Nanobody variants against a DeoR family transcriptional regulator from Fannyhessea vaginae

Target sequence: MNSNGYNTETYQRLTLIRQKLLERGSISTQEISSMFNVSVQTARKYLRDLEAAHQIKRVHGGVVTSSSFFERLRIDIDNKKRLCKAAAQLIESHDTIYIDGGSSYYYLTDYIPSTYNISVFTCSLPIALHIKETTNYKVYVLGGKVNDITFETHSIDTVREAQNYFVDKAFLGISGFTEKEGFTENNAYALALKQQFMKNAKQSIVVAGAKKEGKVALKKAFGFDEIDVFITNKEVHMHLDESIAKQLNILLV

Starting nanobody (VHH) sequence: QWQLVESGGGLVQAGGSLRLSCTASGFKLGLYTMGWYRQTAGNEREWVALITTVGGTYYADSVKGRFTISRDNAKNTVYLQMNSLKPEDTAVYYCATLTPSRRQGISWGQGTPVTVSS

Predicted complex (target, then binder):
């Protein structure tokens, strides 16, 4: 048995169910039963085990992800991958990087050459797990209370820990952007951590797809004049002041 | 390490033309806004032109209509085409990244001298 009390076969099946959920956003009890040639009763047991681990929510006839992170991850997947591929071009071997908790960054390390020697700091449990499953990079998870919905650490102790680290590049998440309001964020508590890494990074980067254009979230995070690189889609059209356009590196995908 | 190497400077008569080149090594030039600056003895470096990552071009008033900045990302090179040169254009010309961090400053090349005789 592994440390979770499952035999190897059961653990592998639960992992495959999670992978399918990540790809599709939902899966039915009948699909699970067919995938593994097991009874509906056994398929329901698998779902209870995943639900007890806070990885899913049961709904009529199946399950969905239980976290707004994984719900958001399923949205606009191909564009997130394209944006991450562009962002990865900024990363150099021996960089120490901060990756913020947004679903926009889940795929970032997939596009970094495997021969690079990278150290990663993050507040996101899903992103940290993905990196550990898919790379040999050094990963440091900032401690503190884990948010039940985003699976990110955002406590005062998290910000205090962040003060002691200096990174080459910080990849910062946001909820929306406009010409007038700049970058905005729904989670006011998360802003302190973003601001701390912006102070402690040699380069600050924001990646935000076109679907976030025109959205004004709860609180202003930063202006276009406060970051170094903005990565977004070609269809985004903004009239930035000449002084900002001269200072801000904009990469269009 | 990041390097910028300027070339193409020299002596030219007023009204003539020169094309400056700046080749980057150690990084991908297309990821950064690139600029040309110039400096005369005893003065601060003066901005001349820049080209943004999205292809926008900007010029100092003293060179508008006479100078053209361009880049070739495949060759990792930025260019300054200088036409209708004046004696006032005499300077050492520098290529620079307008670096990604306000805290790190501008990454300079070594410069290429341009002399415009009257």
């Amino acid at each position: 048995m592994n440390s979770n009390g499952y035999n190897t076969e059961t653990y592998q099946r639960l992992t495959l169910i999670r992978q399918k959920l990540l790809e599709r956003g939902s899966i039915s009890t009948q699909e699970i039963s067919s995938m593994f040639n097991v009874s509906v009763q056994t398929a329901r047991k698998y779902l209870r085990d995943l639900e007890a681990a806070h990885q899913i929510k049961r709904v009529h006839g199946g399950v969905v992800t239980s976290s707004s992170f994984f719900e958001r991850l399923r949205i606009d997947i191909d564009n997130k991958k394209r944006l991450c591929k562009a962002a990865a071009q900024l990363i150099e071997s021996h960089d120490t990087i901060y990756i913020d908790g947004g679903s926009s960054y889940y795929y970032l390390t997939d596009y970094i050459p495997s021969t690079y020697n990278i150290s990663v700091f993050t507040c996101s449990l899903p992103i940290a797990l993905h990196i550990k499953e898919t790379t040999n990079y050094k990963v440091y998870v900032l401690g503190g209370k884990v948010n039940d919905i985003t699976f990110e650490t955002h406590s005062i102790d998290t910000v205090r820990e962040a003060q002691n680290y200096f990174v080459d590049k910080a990849f910062l998440g946001i909820s929306g952007f406009t010409e007038k309001e700049g970058f905005t964020e729904n989670n006011a508590y998360a802003l302190a951590l973003k601001q701390q890494f912006m102070k402690n990074a040699k380069q600050s980067i924001v990646v935000a797809g076109a679907k976030k254009e025109g959205k004004v979230a709860l609180k202003k995070a930063f202006g276009f004049d406060e970051i170094d690189v903005f990565i977004t889609n070609k269809e985004v059209h903004m009239h930035l002041d000449e002084s900002i356009a001269k200072q801000l590196n904009i990469l269009l995908v | 390490q990041w390097q910028l190497v300027e070339s193409g400077g020299g002596l030219v008569q007023a009204g003539g033309s020169l094309r400056l080149s700046c080749t980057a090594s150690g990084f991908k030039l297309g990821l950064y806004t690139m600029g040309w600056y110039r400096q005369t003895a005893g003065n601060e470096r003066e901005w001349v032109a820049l080209i943004t990552t999205v292809g926008g071009t900007y010029y100092a008033d003293s060179v508008k209509g006479r100078f053209t900045i361009s880049r070739d990302n495949a060759k990792n090179t930025v260019y300054l085409q200088m036409n209708s040169l004046k004696p006032e254009d005499t300077a050492v010309y520098y290529c620079a990244t307008l670096t990604p961090s306000r805290r790190q400053g501008i990454s300079w090349g070594q410069g290429t001298p341009v002399t415009v005789s009257s």

The site on this regulator centers on a strand near the end of the sequence shown, Asn249 to Leu252. Around it lie the target's helical Glu242, Ala245, Lys246 and Gln247, strand residues Gln203 and Val229, loop residues Lys202 and Asp228, and a patch formed by Gln89, Leu90 and Glu92. Residues are numbered sequentially along each chain, without an antibody numbering scheme. All structures and changes in binding described here are predicted, not measured.

1. What does Tyr58→Glu in the binder's CDR2 do? Prediction: computed affinity falls. The tyrosine lies against target Glu242 and Lys246, whereas the variant has no reliable pose. Glutamate removes the ring and brings a negative charge near Glu242, and either could be costly. The starting design stays in place.

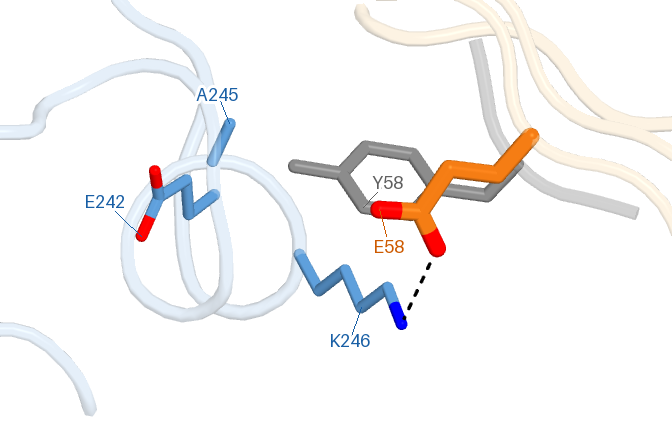
Tyr58→Glu beside target Glu242, Ala245 and Lys246, with the old side chain gray, the new one orange and target residues blue. Throughout, dashed lines are the polar contacts of just the one model drawn; only those that persist from model to model count as bonds in the text.

2. How does Gly30→Pro in CDR1 fare? Prediction: it is strongly disfavored by the calculation. The glycine only grazes target Leu251, yet with proline the complex cannot be modelled with confidence. So slight a contact does not explain the loss; the loop may need a backbone shape that glycine allows and proline forbids.

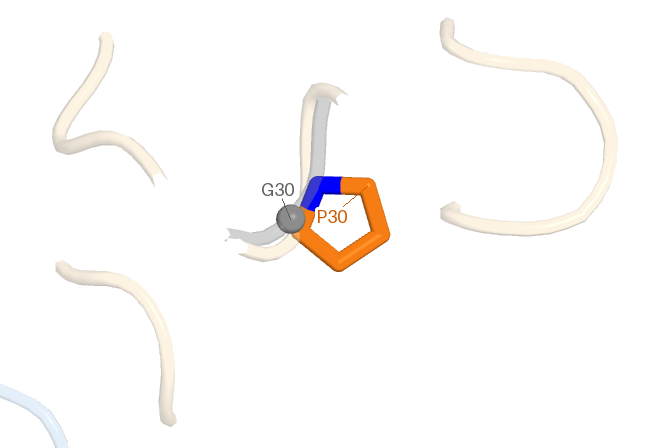
Gly30→Pro, with no target residue close enough to be drawn.

3. What follows from Tyr32→Phe/Leu50→Ile, in CDR1 and CDR2? Prediction: the pair is predicted to impair binding. Binder Tyr32 lightly touches target Leu90, Gln203 and Asn249, while binder Leu50 rests on target Lys246. One edit removes a hydroxyl and the other moves a side-chain branch. The new pose is uncertain, and neither edit can be blamed alone.

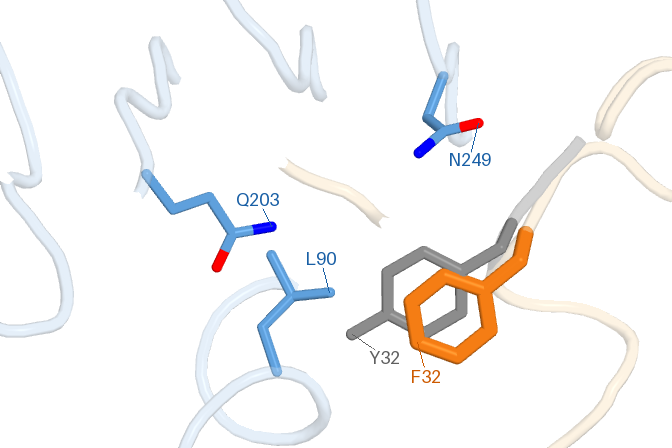
Tyr32→Phe with target Leu90, Gln203 and Asn249.

4. Does Val54→Ile in CDR2 change anything? Prediction: computed affinity stays about the same, and the edit is not kept. Both side chains sit against target Ile250 and Leu252. This hydrophobic patch seems to accept the extra carbon without rewarding it.

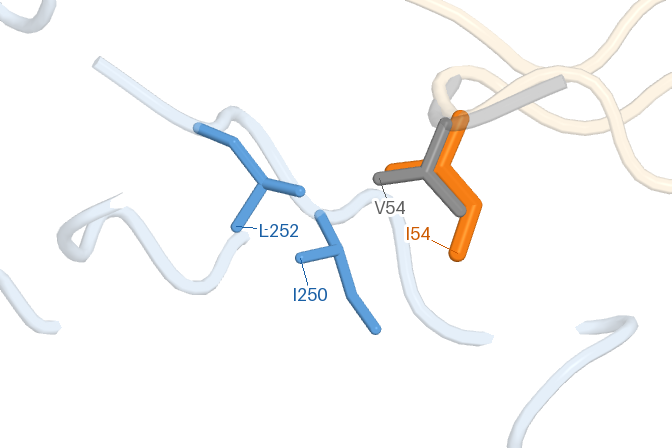
Val54→Ile with target Ile250 and Leu252.

5. What is the effect of Thr52→Tyr in CDR2? Prediction: the variant is predicted to bind far more weakly. Threonine just brushes target Ala245, and tyrosine yields no dependable pose. A large ring probably has too little room beside the target helix.

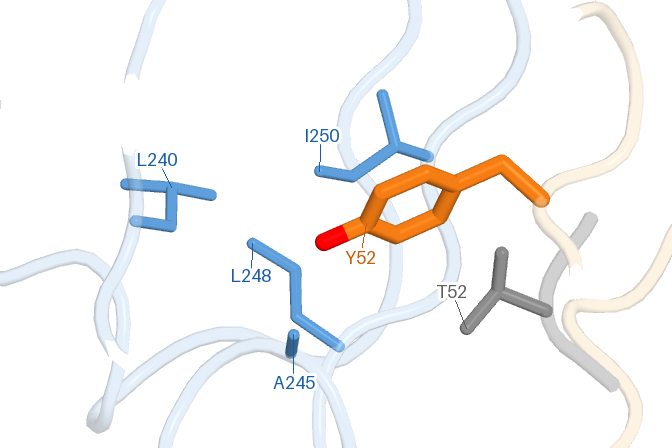
Thr52→Tyr with target Leu240, Ala245, Leu248 and Ile250.

6. How does Pro100→Leu/Arg102→Glu in CDR3 compare? Prediction: modelled affinity falls sharply. The proline leans on target Gln203, and the arginine makes glancing contact with target Asp225 and Asp228. The variant cannot be placed reliably. A looser loop or repulsion between glutamate and the aspartates could be responsible, but this step does not separate them.

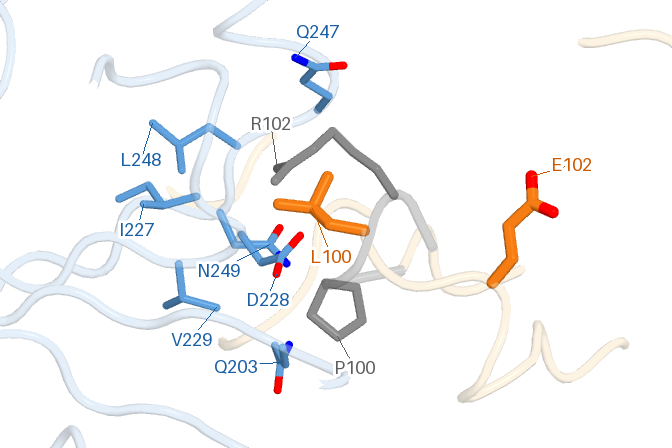
Pro100→Leu/Arg102→Glu with target residues including Gln203, Asp228, Val229 and Asn249.

7. What happens with Thr53→His in CDR2? Prediction: the design is predicted to bind much worse. Threonine fits against target Asn249 and Leu251 and hydrogen-bonds to the backbone of Ile250. Histidine gives no trustworthy pose. It can form hydrogen bonds too, but its ring may be too bulky this close to the strand.

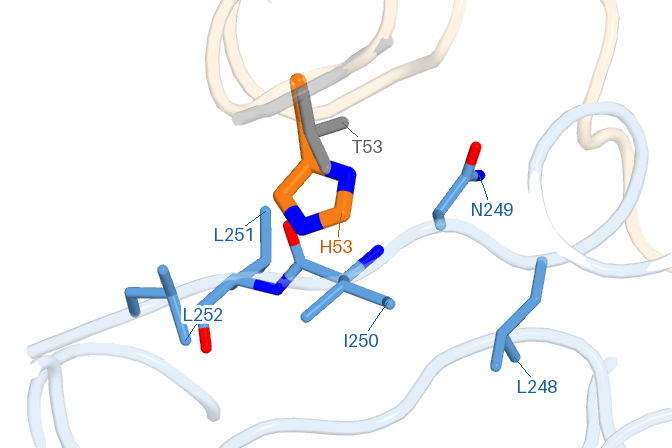
Thr53→His laid onto the earlier design's pose, with target Leu248 through Leu252.

8. And Thr53→Gln at the same position? Prediction: the calculation strongly disfavors it, again without a settled pose. Glutamine is flexible and polar, but its amide lies farther from the main chain than threonine's hydroxyl. Together, the two replacements suggest that the bond to the backbone of target Ile250 calls for a short side chain.

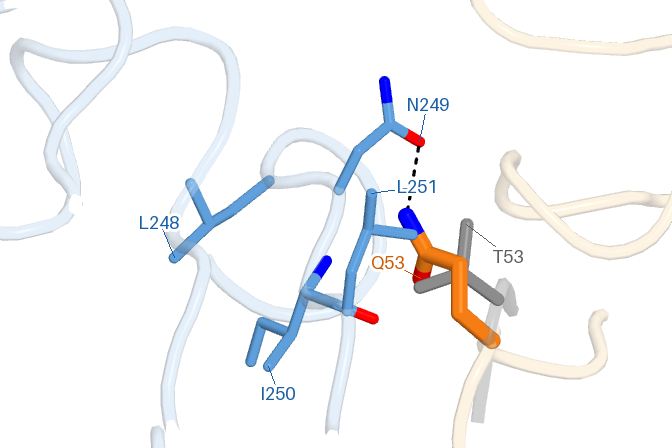
Thr53→Gln with target Leu248, Asn249, Ile250 and Leu251.

9. What comes of Leu50→Phe/Gln104→Gly, in CDR2 and CDR3? Prediction: the variant is predicted to bind more weakly. The leucine contacts target Lys246 and the glutamine contacts target Lys202; where their replacements sit is uncertain. Phenylalanine might crowd the helix, and glycine leaves no side chain to meet Lys202, but the share of each is unknown.

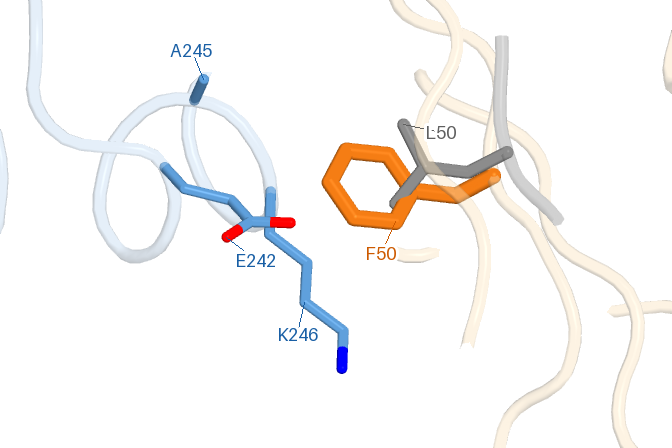
Leu50→Phe with target Glu242, Ala245 and Lys246.

10. How is Tyr32→Met in CDR1 received? Prediction: it is predicted to impair binding severely. The tyrosine's contacts with target Leu90, Gln203 and Asn249 are faint and do not by themselves explain this. Methionine leaves the pose unresolved, perhaps because a rigid ring helps hold CDR1 in shape.

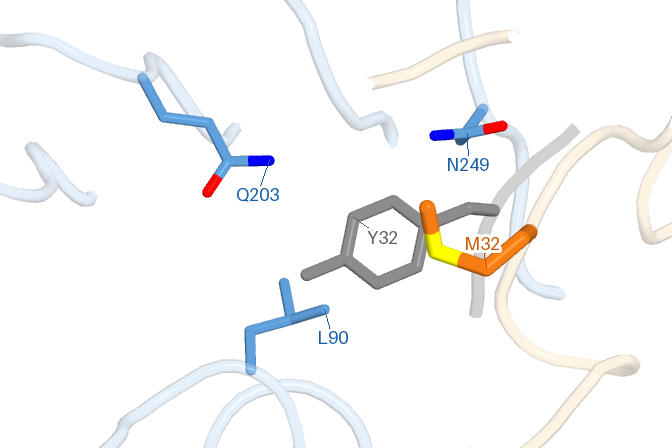
Tyr32→Met with target Leu90, Gln203 and Asn249.

11. What does Thr99→Arg/Gln104→Arg in CDR3 do to the starting design? Prediction: computed affinity rises, and this becomes the best design so far. Binder Thr99 has no steady target contact, while Arg99 forms a salt bridge with target Asp228 and hydrogen-bonds to the backbones of Ile227 and Gln247. At binder position 104, packing against target Lys202 gives way to light contact with Ala201 and Lys202. The pose also shifts: binder Tyr32 now rests on and hydrogen-bonds to target Gln203, binder Leu98 meets target Lys246, and binder Thr53 loses its packing against target Asn249. Arginine's reach and charge plausibly suit the aspartate and nearby carbonyls, though the credit belongs to the pair.

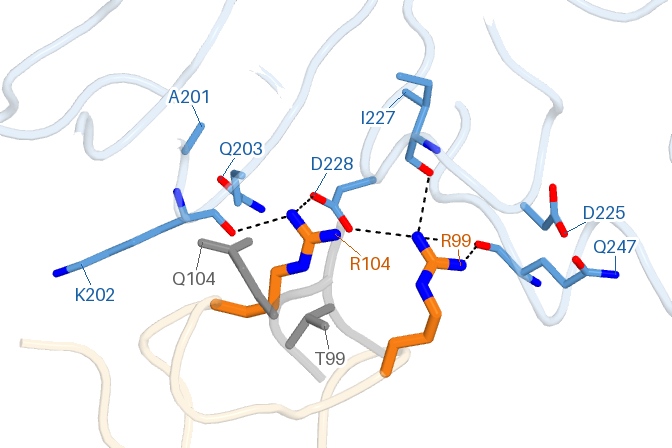
Thr99→Arg/Gln104→Arg, with the old binder laid onto the new pose, near target Lys202, Ile227, Asp228 and Gln247.

12. With both arginines carried forward, what does Tyr32→Gln in CDR1 do? Prediction: the variant is predicted to bind far worse. The tyrosine now lies against target Leu90, Gln203 and Asn249, with a hydrogen bond to Gln203. Glutamine produces no convincing pose. Since neither it nor methionine stands in for tyrosine, the aromatic ring probably matters.

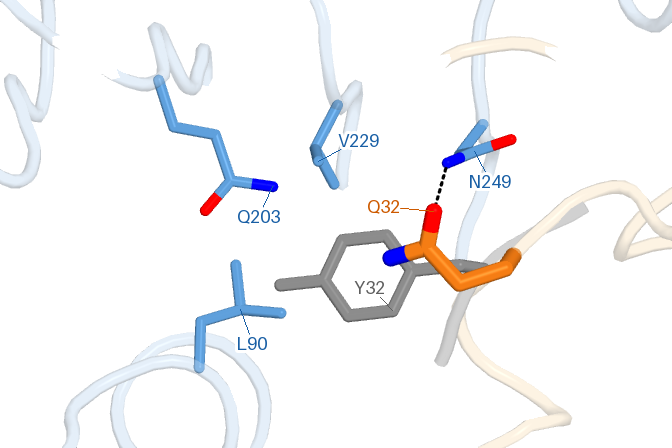
Tyr32→Gln with target Leu90, Gln203, Val229 and Asn249.

13. Where does Thr33→Leu in CDR1 leave the design? Prediction: modelled affinity is essentially unchanged, so threonine stays. Leucine keeps the main-chain hydrogen bond to target Asn249 but trades the side-chain one for packing against Lys246, Gln247 and Leu248. Other contacts rearrange: binder Arg99 gains a backbone bond to target Asn249, for example, while binder Leu98 loses its packing against target Lys246. The gains and losses appear to cancel.

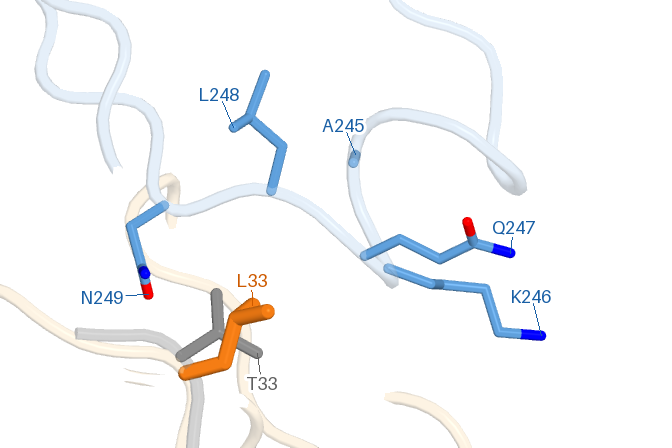
Thr33→Leu with target Ala245 through Asn249.

14. What about Thr33→Asn? Prediction: the design is predicted to bind more tightly, and the edit is carried forward. Asparagine also keeps the main-chain bond to target Asn249. In place of threonine's side-chain bond to that residue, it hydrogen-bonds to the backbones of target Ala245 and Leu248. Its amide seems well sized to reach the main chain between helix and strand, even though binder Leu98 loses packing against target Gln247 and Leu248.

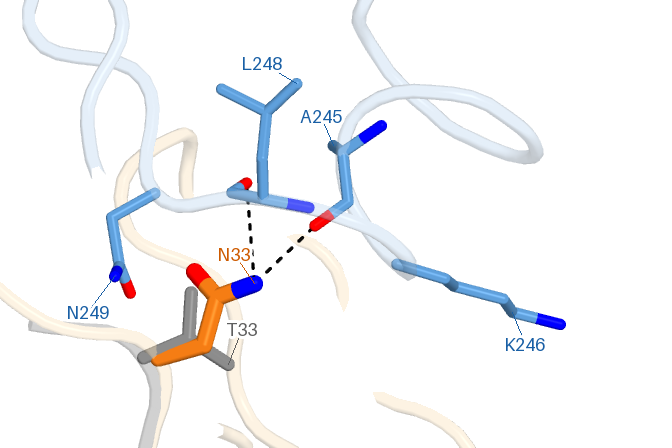
Thr33→Asn with target Ala245, Lys246, Leu248 and Asn249.

15. How does Thr52→Ser in CDR2 fare? Prediction: it is favored by the calculation and joins the best design so far. Either residue only skims target Ala245, so the direct contact does not explain the gain. Elsewhere, binder Leu31 adds a backbone hydrogen bond to target Asn249, and the binder's framework Trp47 settles against target Glu242 and Lys246, while binder Tyr58 stops packing against Lys246. Removing a methyl group may let the surfaces fit better, consistent with the poor result for tyrosine here.

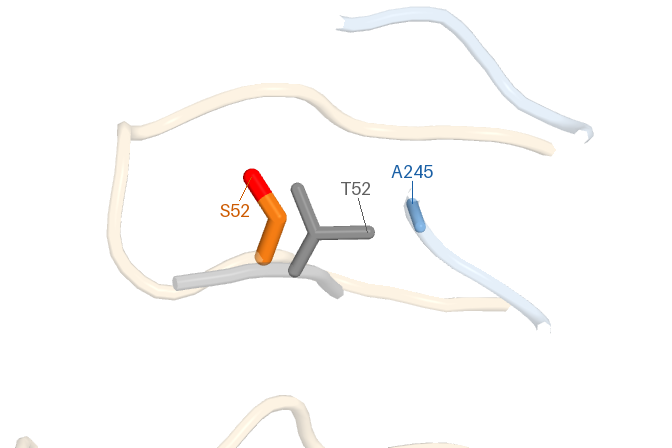
Thr52→Ser with target Ala245.

16. What results from Asn33→Thr/Tyr58→Asp, in CDR1 and CDR2? Prediction: computed affinity falls steeply, and neither edit is kept. Threonine loses asparagine's bonds to the backbones of target Ala245 and Leu248. Aspartate forms a salt bridge with target Lys246, but gives up tyrosine's bond to the Leu240 backbone and its packing against Asp241, Glu242 and Ala245. The contacts that binder Leu31 and Trp47 gain in step 15 also disappear. The cost cannot be divided between the edits, but a new salt bridge evidently does not cover it.

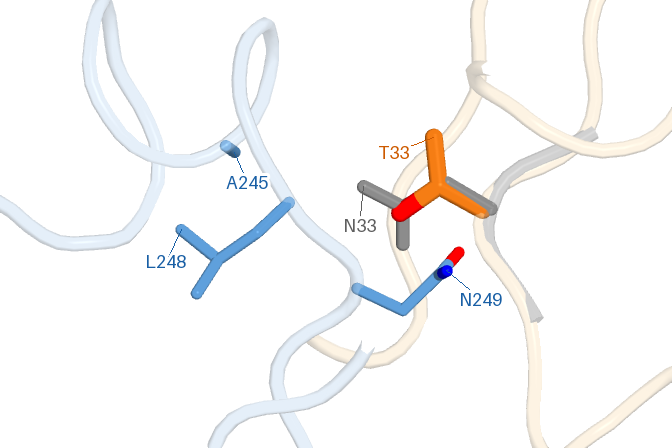
Asn33→Thr with target Ala245, Leu248 and Asn249.

17. What is the effect of Val54→Ser in CDR2? Prediction: the variant is predicted to bind worse, so valine stays. Valine rests on target Leu252, whereas serine only brushes Leu252 and His239. Binder Leu98 gains packing against target Gln247, but binder Trp47 and Tyr58 lose theirs against target Glu242 and Asp241, respectively. With isoleucine tolerated, this position appears to prefer a hydrophobic side chain.

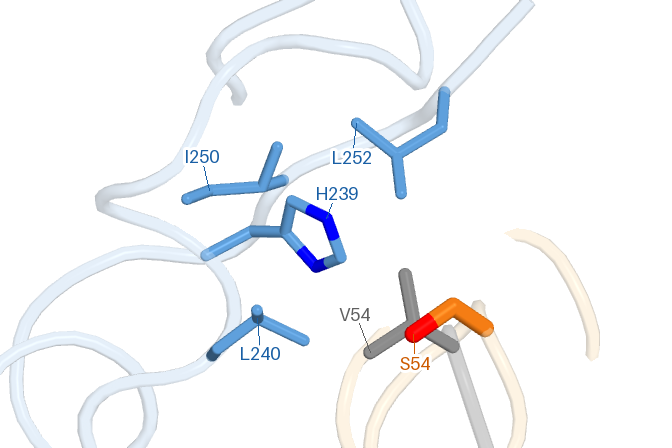
Val54→Ser with target His239, Leu240, Ile250 and Leu252.

The best design overall comes from step 15. It carries Thr33→Asn/Thr52→Ser/Thr99→Arg/Gln104→Arg and is predicted to bind far better than the start, with a confidently modelled interface.

Final sequence: QWQLVESGGGLVQAGGSLRLSCTASGFKLGLYNMGWYRQTAGNEREWVALISTVGGTYYADSVKGRFTISRDNAKNTVYLQMNSLKPEDTAVYYCATLRPSRRRGISWGQGTPVTVSS

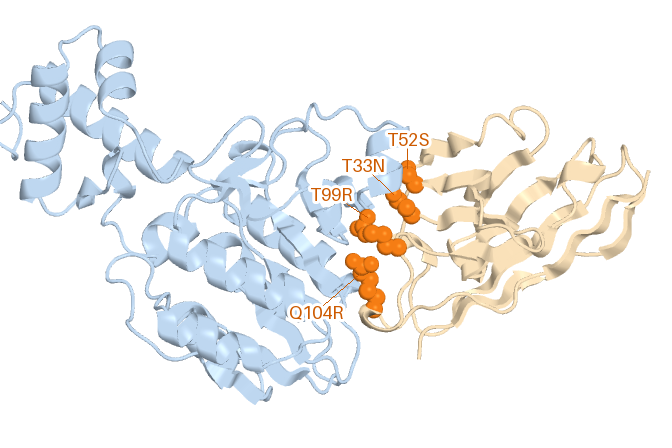
The whole final complex, with the target pale blue, the binder pale orange and side chains that differ from the start as orange spheres.

What does this target want from a binder? The predictions favor hydrogen bonds to its main chain in and around the Asn249 to Leu252 strand, made by side chains of the right length. Binder Asn33 reaches target Ala245 and Leu248, and the short binder Thr53 reaches target Ile250. Nearby, they favor a small serine at binder position 52 and valine or isoleucine at 54, against target Leu252.

They also favor keeping tyrosine at binder position 32, facing target Gln203, and at 58, along target Leu240 to Glu242. Binder Leu31 adds packing against target Gln89 and Leu90, and binder Trp47, Leu50 and Leu98 against target Lys246. In CDR3, arginines at 99 and 104 are favored as a pair. In the final model, Arg99 bonds to the backbones of target Ile227 and Gln247, and it is Arg104 that forms the salt bridge with target Asp228.

In the binder, the predictions argue against proline at 30, methionine or glutamine at 32, a bulky ring at 52, longer side chains at 53, serine at 54 and an acid at 58. Leu50, Pro100 and Arg102 are also worth keeping, though the evidence for them comes only from paired edits.